Design review of a minibinder against a nuclear transport factor 2 family protein

The target is a nuclear transport factor 2 family protein from Nocardiaceae, or possibly one domain of it.

Target sequence: MTAADSHPEDAHSLPSQLLTLVAVQEIQRVMARYSQFVSARRYGEWAGLFAADGQFTGPEGVRAEGTEGLEKYIRASHAGWVMKQITTNSLIDVDLGKGTATASSDWFVFRVDGGQNRVAAVGRYEDEYVLTAGRWRIQRRHAVTLKDGVVGGATVPDAG

Starting binder sequence: GYDDLSPEEKERYDRRTRAQAKVKVRAQMDFLEEMEEEARRRRDRGDDDDDAEYEADLAAARKRVAAKAETLPPEELLALFVA

Co-folded model of the target and the binder:
Amino acid sequence: MTAADSHPEDAHSLPSQLLTLVAVQEIQRVMARYSQFVSARRYGEWAGLFAADGQFTGPEGVRAEGTEGLEKYIRASHAGWVMKQITTNSLIDVDLGKGTATASSDWFVFRVDGGQNRVAAVGRYEDEYVLTAGRWRIQRRHAVTLKDGVVGGATVPDAG
Amino acid sequence: GYDDLSPEEKERYDRRTRAQAKVKVRAQMDFLEEMEEEARRRRDRGDDDDDAEYEADLAAARKRVAAKAETLPPEELLALFVA
């Protein structure tokens, strides 16, 4: 008997591993669309990446909820300036049985102004995703802006 | 980069940065006020106790943003509201 007794619901089976990889790739596409839509001022499409009751919590503890609230938030966040966002270094953990995932990623934003492209902010996302109606959507995204070389609240001592 | 700009170019860049920061801060304050008012209306209708906590969180955020608008350099104000 050489055929493996694999079952798709078994987290260690080849079919389950393949479904997990597909989910990871689909979530990575949501992350890429997020950055591309916001950078292109496609705010309705940006808000559409979230679940209908999805939420964003960002700098200064500001929380936006639901498609309309999210779109209003993102329009306000981009008022008056032009920026380009890149998100990278994603780590994604999928729970196929629940149709959920958690993730973290790094991001940075360039301010684009008159040929002067300067890094305006760098940070991290902590995310929750949900599979709804065959599509992965952002259930919750929490943004943390990194300042002064602090990671996790600790200050790195000056070597000199 | 900025350090390579002439003094005149730096002045124009800084003026644009200040103008952009003012627009963004005003827009973010308007958003917070609107969401705070919407949360209050839902609470007044008795829809959810969570609206009272959300309203308070928005009010606190509005106060923090207003305080930072008085003290931070314009370029830092632009970065406060990244999504």

All structures and outcomes described here are computed predictions, and none has been checked by experiment.

Step 1 mutates the binder's glutamine 20 to asparagine and lysine 68 to threonine. With both in place, predicted binding is far weaker than for the starting design. Gln20, in helix 1, lies against target Gly80 and Trp81 and hydrogen-bonds to Arg111, while Lys68, in helix 2, forms a salt bridge with target Glu60. The variant cannot be placed reliably, but both shorter side chains may fall short of their partners.

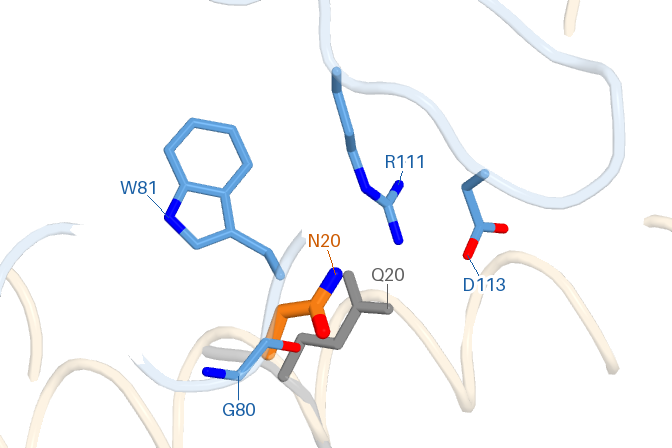
Glutamine 20 to asparagine, overlaid on the earlier pose near target Gly80, Trp81 and Arg111, with the old side chain gray, the new one orange and target residues blue. Dashes in these pictures mark polar contacts in a single prediction; the text goes by what most predictions agree on, which may be fewer bonds.

Step 2 changes alanine 27 to phenylalanine and arginine 64 to tyrosine. Relative to the current lead, still the starting design, the pair is predicted to strongly disfavor complex formation. Phe27 keeps the contact with target Ala76 and adds target Ala79, but Tyr64 loses the arginine's hydrogen bond to the target's Glu60 backbone. Binder Leu32 and Tyr54 also lose contacts with target Val62 and Arg63, suggesting that this whole edge of the interface loosens.

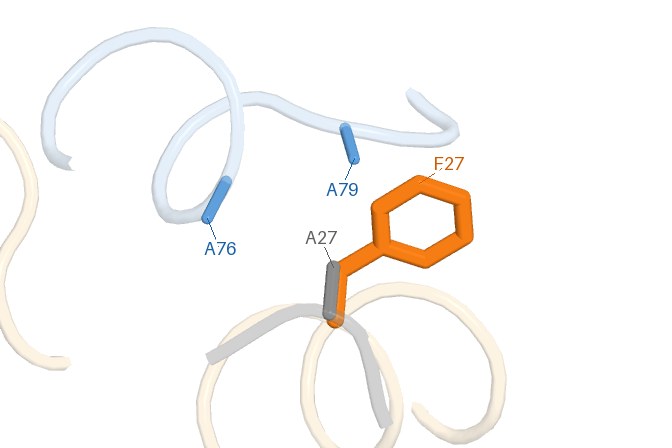
Alanine 27 to phenylalanine, beside target Ala76 and Ala79.

Step 3, glutamine 28 to asparagine with alanine 83 to tryptophan, appears to impair binding in the model. Gln28 only grazes the target, whereas Asn28 hydrogen-bonds to its Ala76 backbone. At the binder's C-terminus, Trp83 keeps the backbone hydrogen bonds to target Tyr34 and Tyr125 but leaves Phe56 for a patch including His78, Trp81 and Trp107. The large ring may be awkward to accommodate, though the contacts alone do not explain the decline.

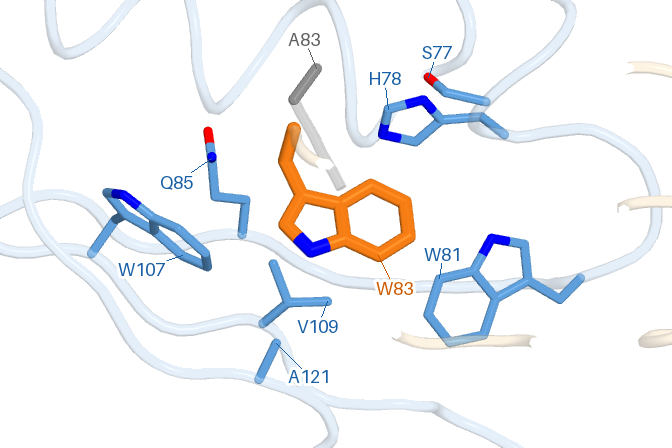
Alanine 83 to tryptophan, among target His78, Trp81, Trp107 and Val109.

Step 4 introduces threonine 17 to glutamate and phenylalanine 81 to methionine. Computationally, this variant binds far less favorably than the current lead and has no dependable pose. In the lead, Thr17 hydrogen-bonds to target Arg111, and Phe81, in the binder's tail, bonds through its backbone to target Ser77. Glutamate could in principle pair with arginine, but it may be too long here, or the tail may need its rigid ring.

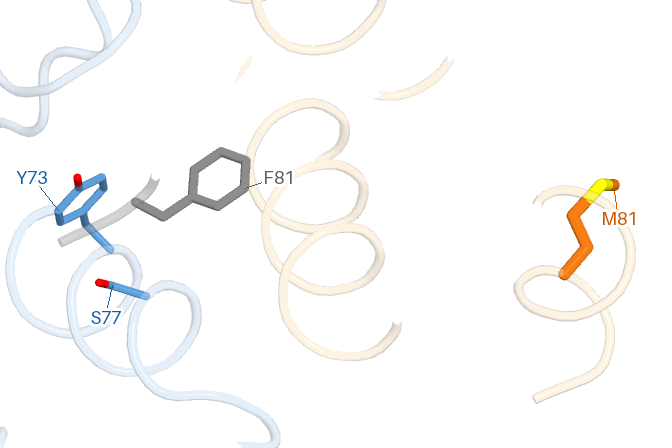
Phenylalanine 81 to methionine, overlaid on the earlier pose near target Tyr73 and Ser77.

Step 5 pairs alanine 79 to phenylalanine with alanine 83 to tyrosine, and the computed effect on binding is unfavorable. Phe79, in helix 3, keeps target Ala120 and also reaches Trp81 and Arg111. Tyr83 moves to target Trp107, Ala143 and Thr145, giving up Phe56 and the backbone hydrogen bonds to Tyr34 and Tyr125. The added aromatic surface probably does not make up for dislodging the terminus from its polar partners.

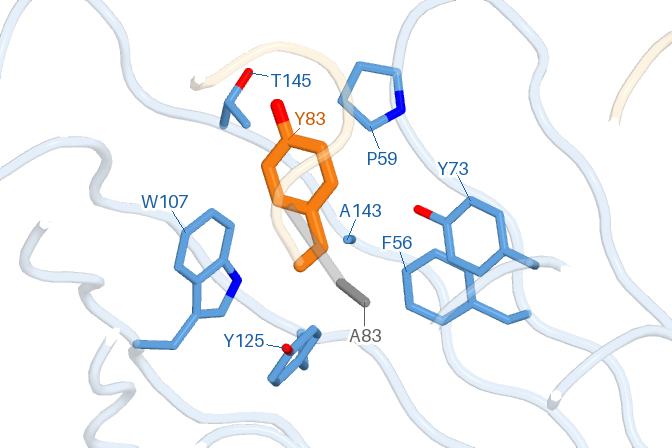
Alanine 83 to tyrosine, with target Phe56, Trp107, Tyr125, Ala143 and Thr145.

Step 6 changes glutamine 28 to arginine and phenylalanine 31 to leucine, both in helix 1. With these in place, modelled binding is much weaker than for the current lead. Arg28 gains a hydrogen bond to the target's Arg63 backbone and touches Tyr73. However, where Phe31 spans target Lys72, Tyr73 and Ala76, leucine reaches only Tyr73, and binder Leu32, Glu34 and Tyr54 lose contacts too. A broad ring may be what seats this end of the helix.

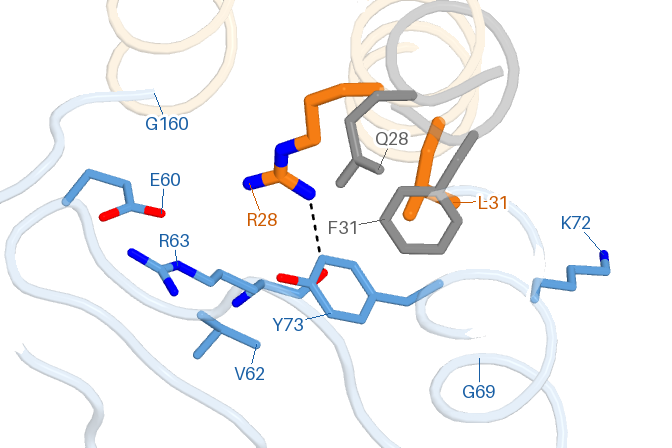
Phenylalanine 31 to leucine and glutamine 28 to arginine, near target Arg63, Lys72 and Tyr73.

Step 7 combines tyrosine 13 to arginine with valine 82 to isoleucine. Against the current lead, the combination seems to greatly disfavor complex formation in the model. Tyr13, in helix 1, hydrogen-bonds to target Arg111 and Arg118. Arginine trades these bonds for a salt bridge with target Asp113 and brings like charge close to Arg118. In the tail, Ile82 touches target His78 instead of Trp81, Trp107 and Val109. Repulsion and lost hydrophobic packing could both contribute.

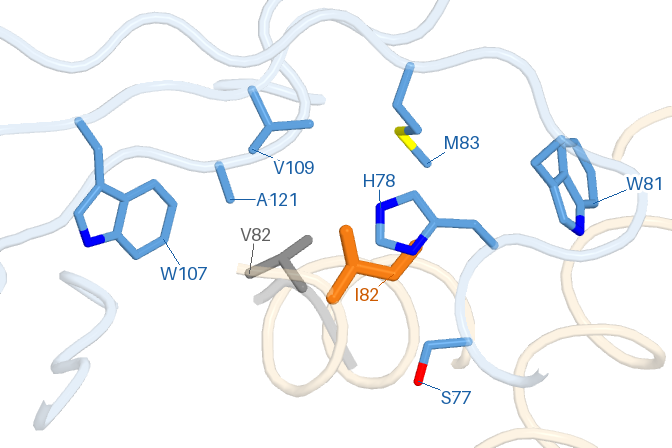
Valine 82 to isoleucine, with target His78, Trp81, Trp107 and Val109.

Step 8, arginine 16 to tyrosine with valine 82 to isoleucine again, appears to severely impair predicted binding. No trustworthy pose emerges, but tyrosine lacks the charge for Arg16's salt bridge with target Asp113. Ile82 has now fared badly with two different partners, which hints that its site has little room for an extra carbon, although neither step isolates it.

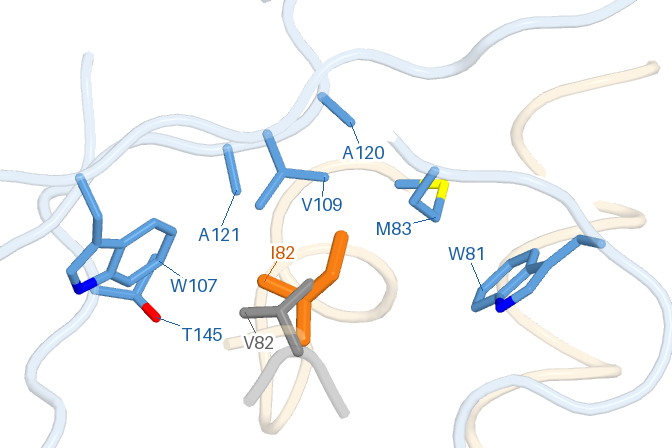
Valine 82 to isoleucine, near target Trp81, Trp107, Val109 and Ala121.

Step 9 mutates arginine 15 to glutamate and glutamine 28 to methionine. Computationally, the variant binds more favorably than the current lead and replaces it, so both mutations carry forward. Met28 settles against target Ala76 and Ser77, which glutamine only brushed, while binder Lys68 stops packing against target Glu60. A flexible, nonpolar side chain plausibly suits this helical surface better than an amide. Position 15 has no lasting target contact before or after, though its charge reversal could still matter.

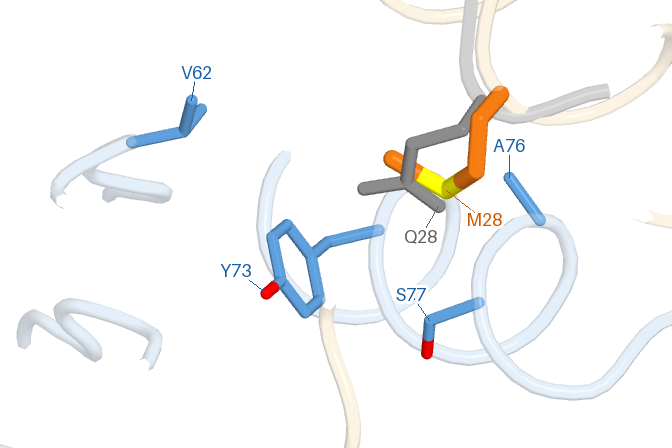
Glutamine 28 to methionine, facing target Val62, Tyr73, Ala76 and Ser77.

Step 10 makes leucine 58 to isoleucine and leucine 80 to phenylalanine, with an unfavorable predicted effect on binding. Position 58, in helix 2, loses a marginal contact with target Val62, and Phe80 rests on target Glu60 just as leucine does. The larger change is at binder Phe81, which loses target Val62 and Tyr73, including a backbone hydrogen bond, and meets Ser77 instead. Extra bulk next door may be shifting the tail.

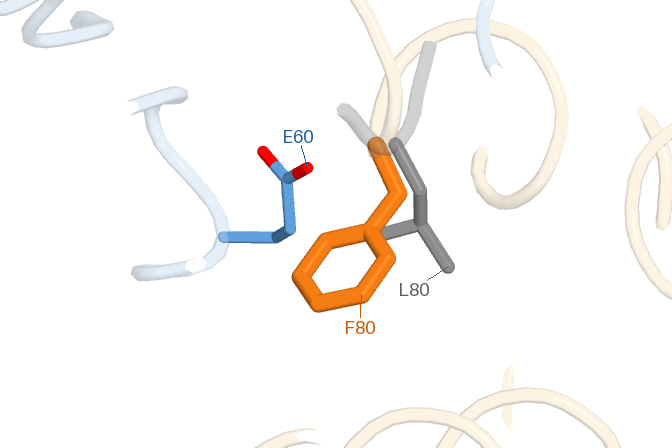
Leucine 80 to phenylalanine, beside target Glu60.

Step 11 changes alanine 27 to leucine and phenylalanine 31 to valine. With both present, binding is expected to be far weaker than for the current lead, and the binder's placement is uncertain. The original residues sit one helical turn apart and share target Ala76. Leucine may crowd that close approach, while valine, which is small and less favorable in helices, is unlikely to cover target Lys72 and Tyr73 as the ring does.

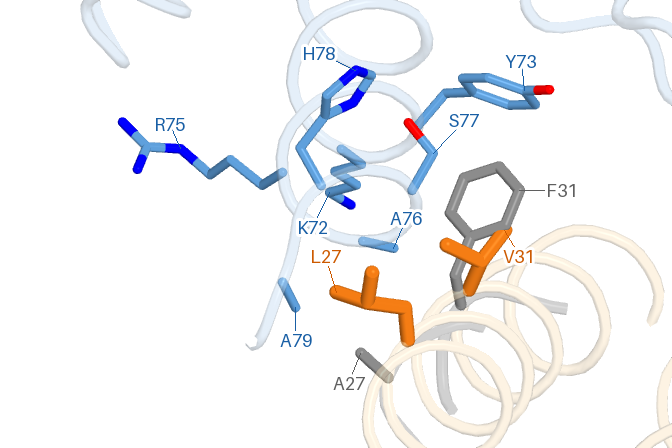
Phenylalanine 31 to valine and alanine 27 to leucine, overlaid on the earlier pose near target Lys72, Tyr73 and Ala76.

Step 12 introduces leucine 5 to aspartate and valine 23 to methionine. Relative to the current lead, they seem to leave modelled complex formation about the same, and neither is kept. Asp5 loses leucine's contact with target Gln116, and binder Tyr2 lets go of target Gln116 and Arg118. Met23 covers target Ala79 and Gly80 as valine does. The N-terminal loop may contribute little, or gains elsewhere, such as a hydrogen bond from binder Tyr13 to target Arg118, may compensate.

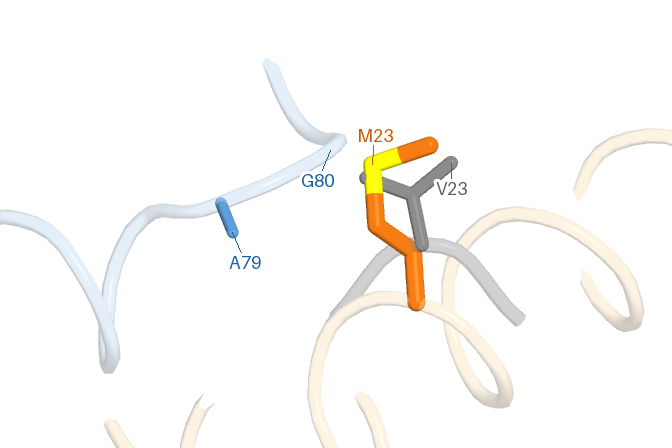
Valine 23 to methionine, against target Ala79 and Gly80.

Step 13, lysine 24 to proline with leucine 78 to glutamate, appears to sharply impair computed binding, leaving no credible pose. In the lead, Lys24 hydrogen-bonds to the target's Ser77 backbone, and Leu78, in helix 3, lies against target Trp81 and Arg111. Proline cannot donate that bond and tends to distort helices, while glutamate puts a charge where leucine offers nonpolar packing. Either could be enough.

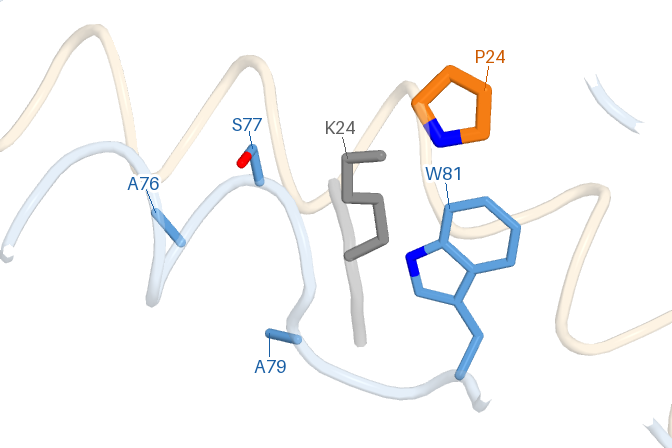
Lysine 24 to proline, overlaid on the earlier pose near target Ala76, Ser77 and Trp81.

Step 14 combines valine 23 to proline with lysine 24 to histidine. In the calculations, this variant binds much less favorably than the current lead. Val23 and Lys24 normally hold the middle of helix 1 against target Ser77, Ala79 and Gly80. The new contacts cannot be assigned with confidence, but proline probably disrupts the helix here, and histidine may not match lysine's reach.

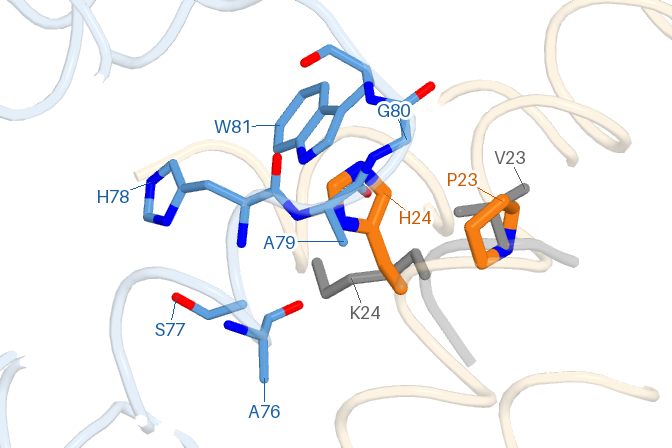
Lysine 24 to histidine and valine 23 to proline, overlaid on the earlier pose near target Ser77, Ala79 and Gly80.

Step 15 mutates aspartate 48 to serine and valine 65 to threonine. The predicted effect on binding is favorable, and the variant becomes the current lead. Position 48 lies in a loop and position 65 in helix 2, and neither engages the target steadily before or after. The contacts do not explain the gain, which may be an indirect effect of the binder's own shape or charge.

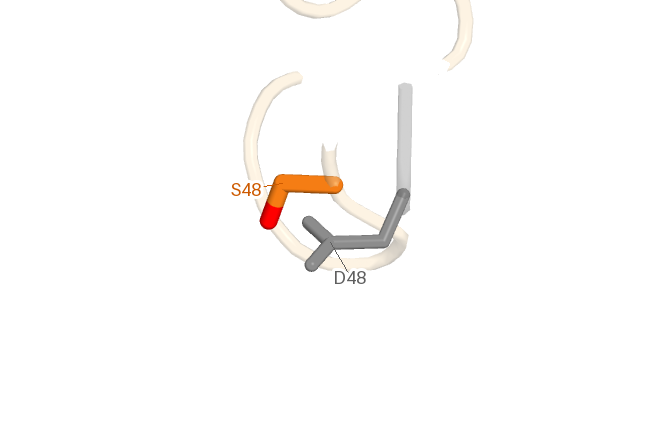
Aspartate 48 to serine, with no target residue near enough to be drawn.

Step 16 changes phenylalanine 31 to isoleucine and alanine 83 to methionine. With these in place, predicted binding is weaker than for the current lead. Ile31 still meets target Lys72, Tyr73 and Ala76, but binder Glu34 no longer packs against Lys72. Met83 swaps target Phe56 for Ile74 and His78, keeping the hydrogen bond to Tyr34 but losing the one to Tyr125. Binder Phe81 also sheds contacts, so a less well seated tail is a plausible cause.

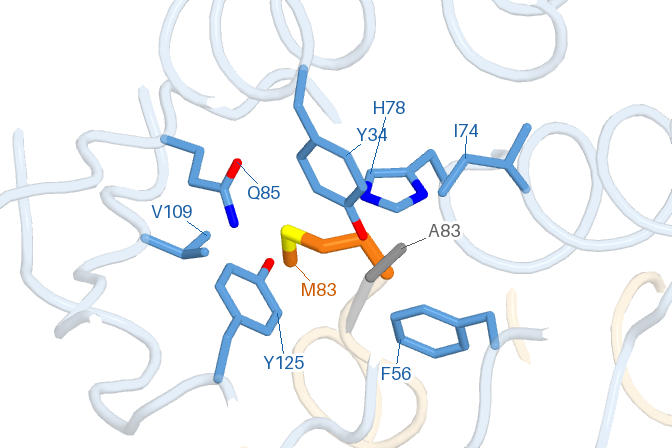
Alanine 83 to methionine, among target Tyr34, Phe56, Ile74, His78 and Tyr125.

Step 17 pairs tyrosine 13 to arginine with alanine 83 to isoleucine. Compared with the current lead, the pair is expected to disfavor complex formation. Ile83 looks well accommodated, keeping its backbone hydrogen bonds, adding one to target Gln85 and nestling among target residues including Trp46, Phe56 and Tyr73. Arg13 pairs with target Asp113 but loses the bond to Arg111 and sits close to the positive charges of both Arg111 and Arg118. That repulsion is the likelier culprit.

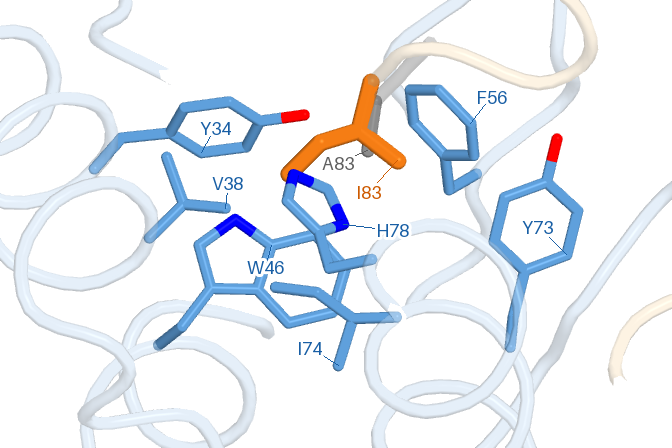
Alanine 83 to isoleucine, among target Tyr34, Trp46, Phe56, Tyr73 and Ile74.

Step 18 introduces tyrosine 13 to aspartate and alanine 83 to valine. In silico, they should leave affinity about unchanged, and the current lead stays. Val83 retains the bonds to target Tyr34 and Tyr125 and extends its packing to residues including Val38, Trp46 and Ile74. Asp13 forms a salt bridge with target Arg118 but lies near the like charge of target Asp113, which loses its bridge to binder Arg16. A gain at the terminus may be cancelling a loss at position 13.

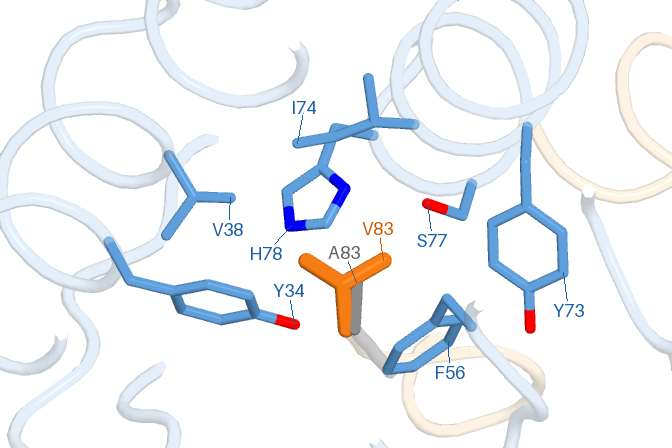
Alanine 83 to valine, among target Tyr34, Val38, Phe56, Tyr73 and Ile74.

The best design overall comes from step 15 and is predicted to bind far better than the start. It carries arginine 15 to glutamate, glutamine 28 to methionine, aspartate 48 to serine and valine 65 to threonine.

Final binder sequence: GYDDLSPEEKERYDERTRAQAKVKVRAMMDFLEEMEEEARRRRDRGDSDDDAEYEADLAAARKRTAAKAETLPPEELLALFVA

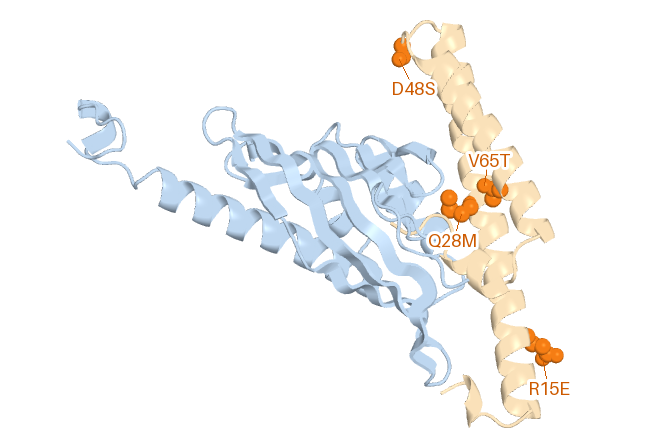
The final complex, with the target pale blue, the binder pale orange and the side chains that differ from the start as orange spheres.

The predictions favor a binder that lays an unbroken helix 1 along target residues 72 to 81, with a small side chain at 27, a flexible nonpolar one at 28, an aromatic ring at 31 and Lys24 reaching the target's backbone. Binder Tyr13, Arg16, Thr17 and Gln20 supply polar partners for target Arg111 and Asp113. On the other flank, binder Tyr54 and Arg64 hydrogen-bond to the target backbone at Arg63 and Glu60.

Toward the C-terminus, the predictions favor keeping the binder's hydrophobic Leu78, Leu80, Phe81 and Val82, followed by a compact residue whose backbone bonds to target Tyr34 and Tyr125. Alanine serves there, and valine or isoleucine merits a test with Tyr13 retained. They weigh against aromatics or methionine at 83, isoleucine at 82, arginine at 13, smaller side chains at 31 and proline within helix 1. Because every step changes two residues, each of these single-position preferences remains an inference.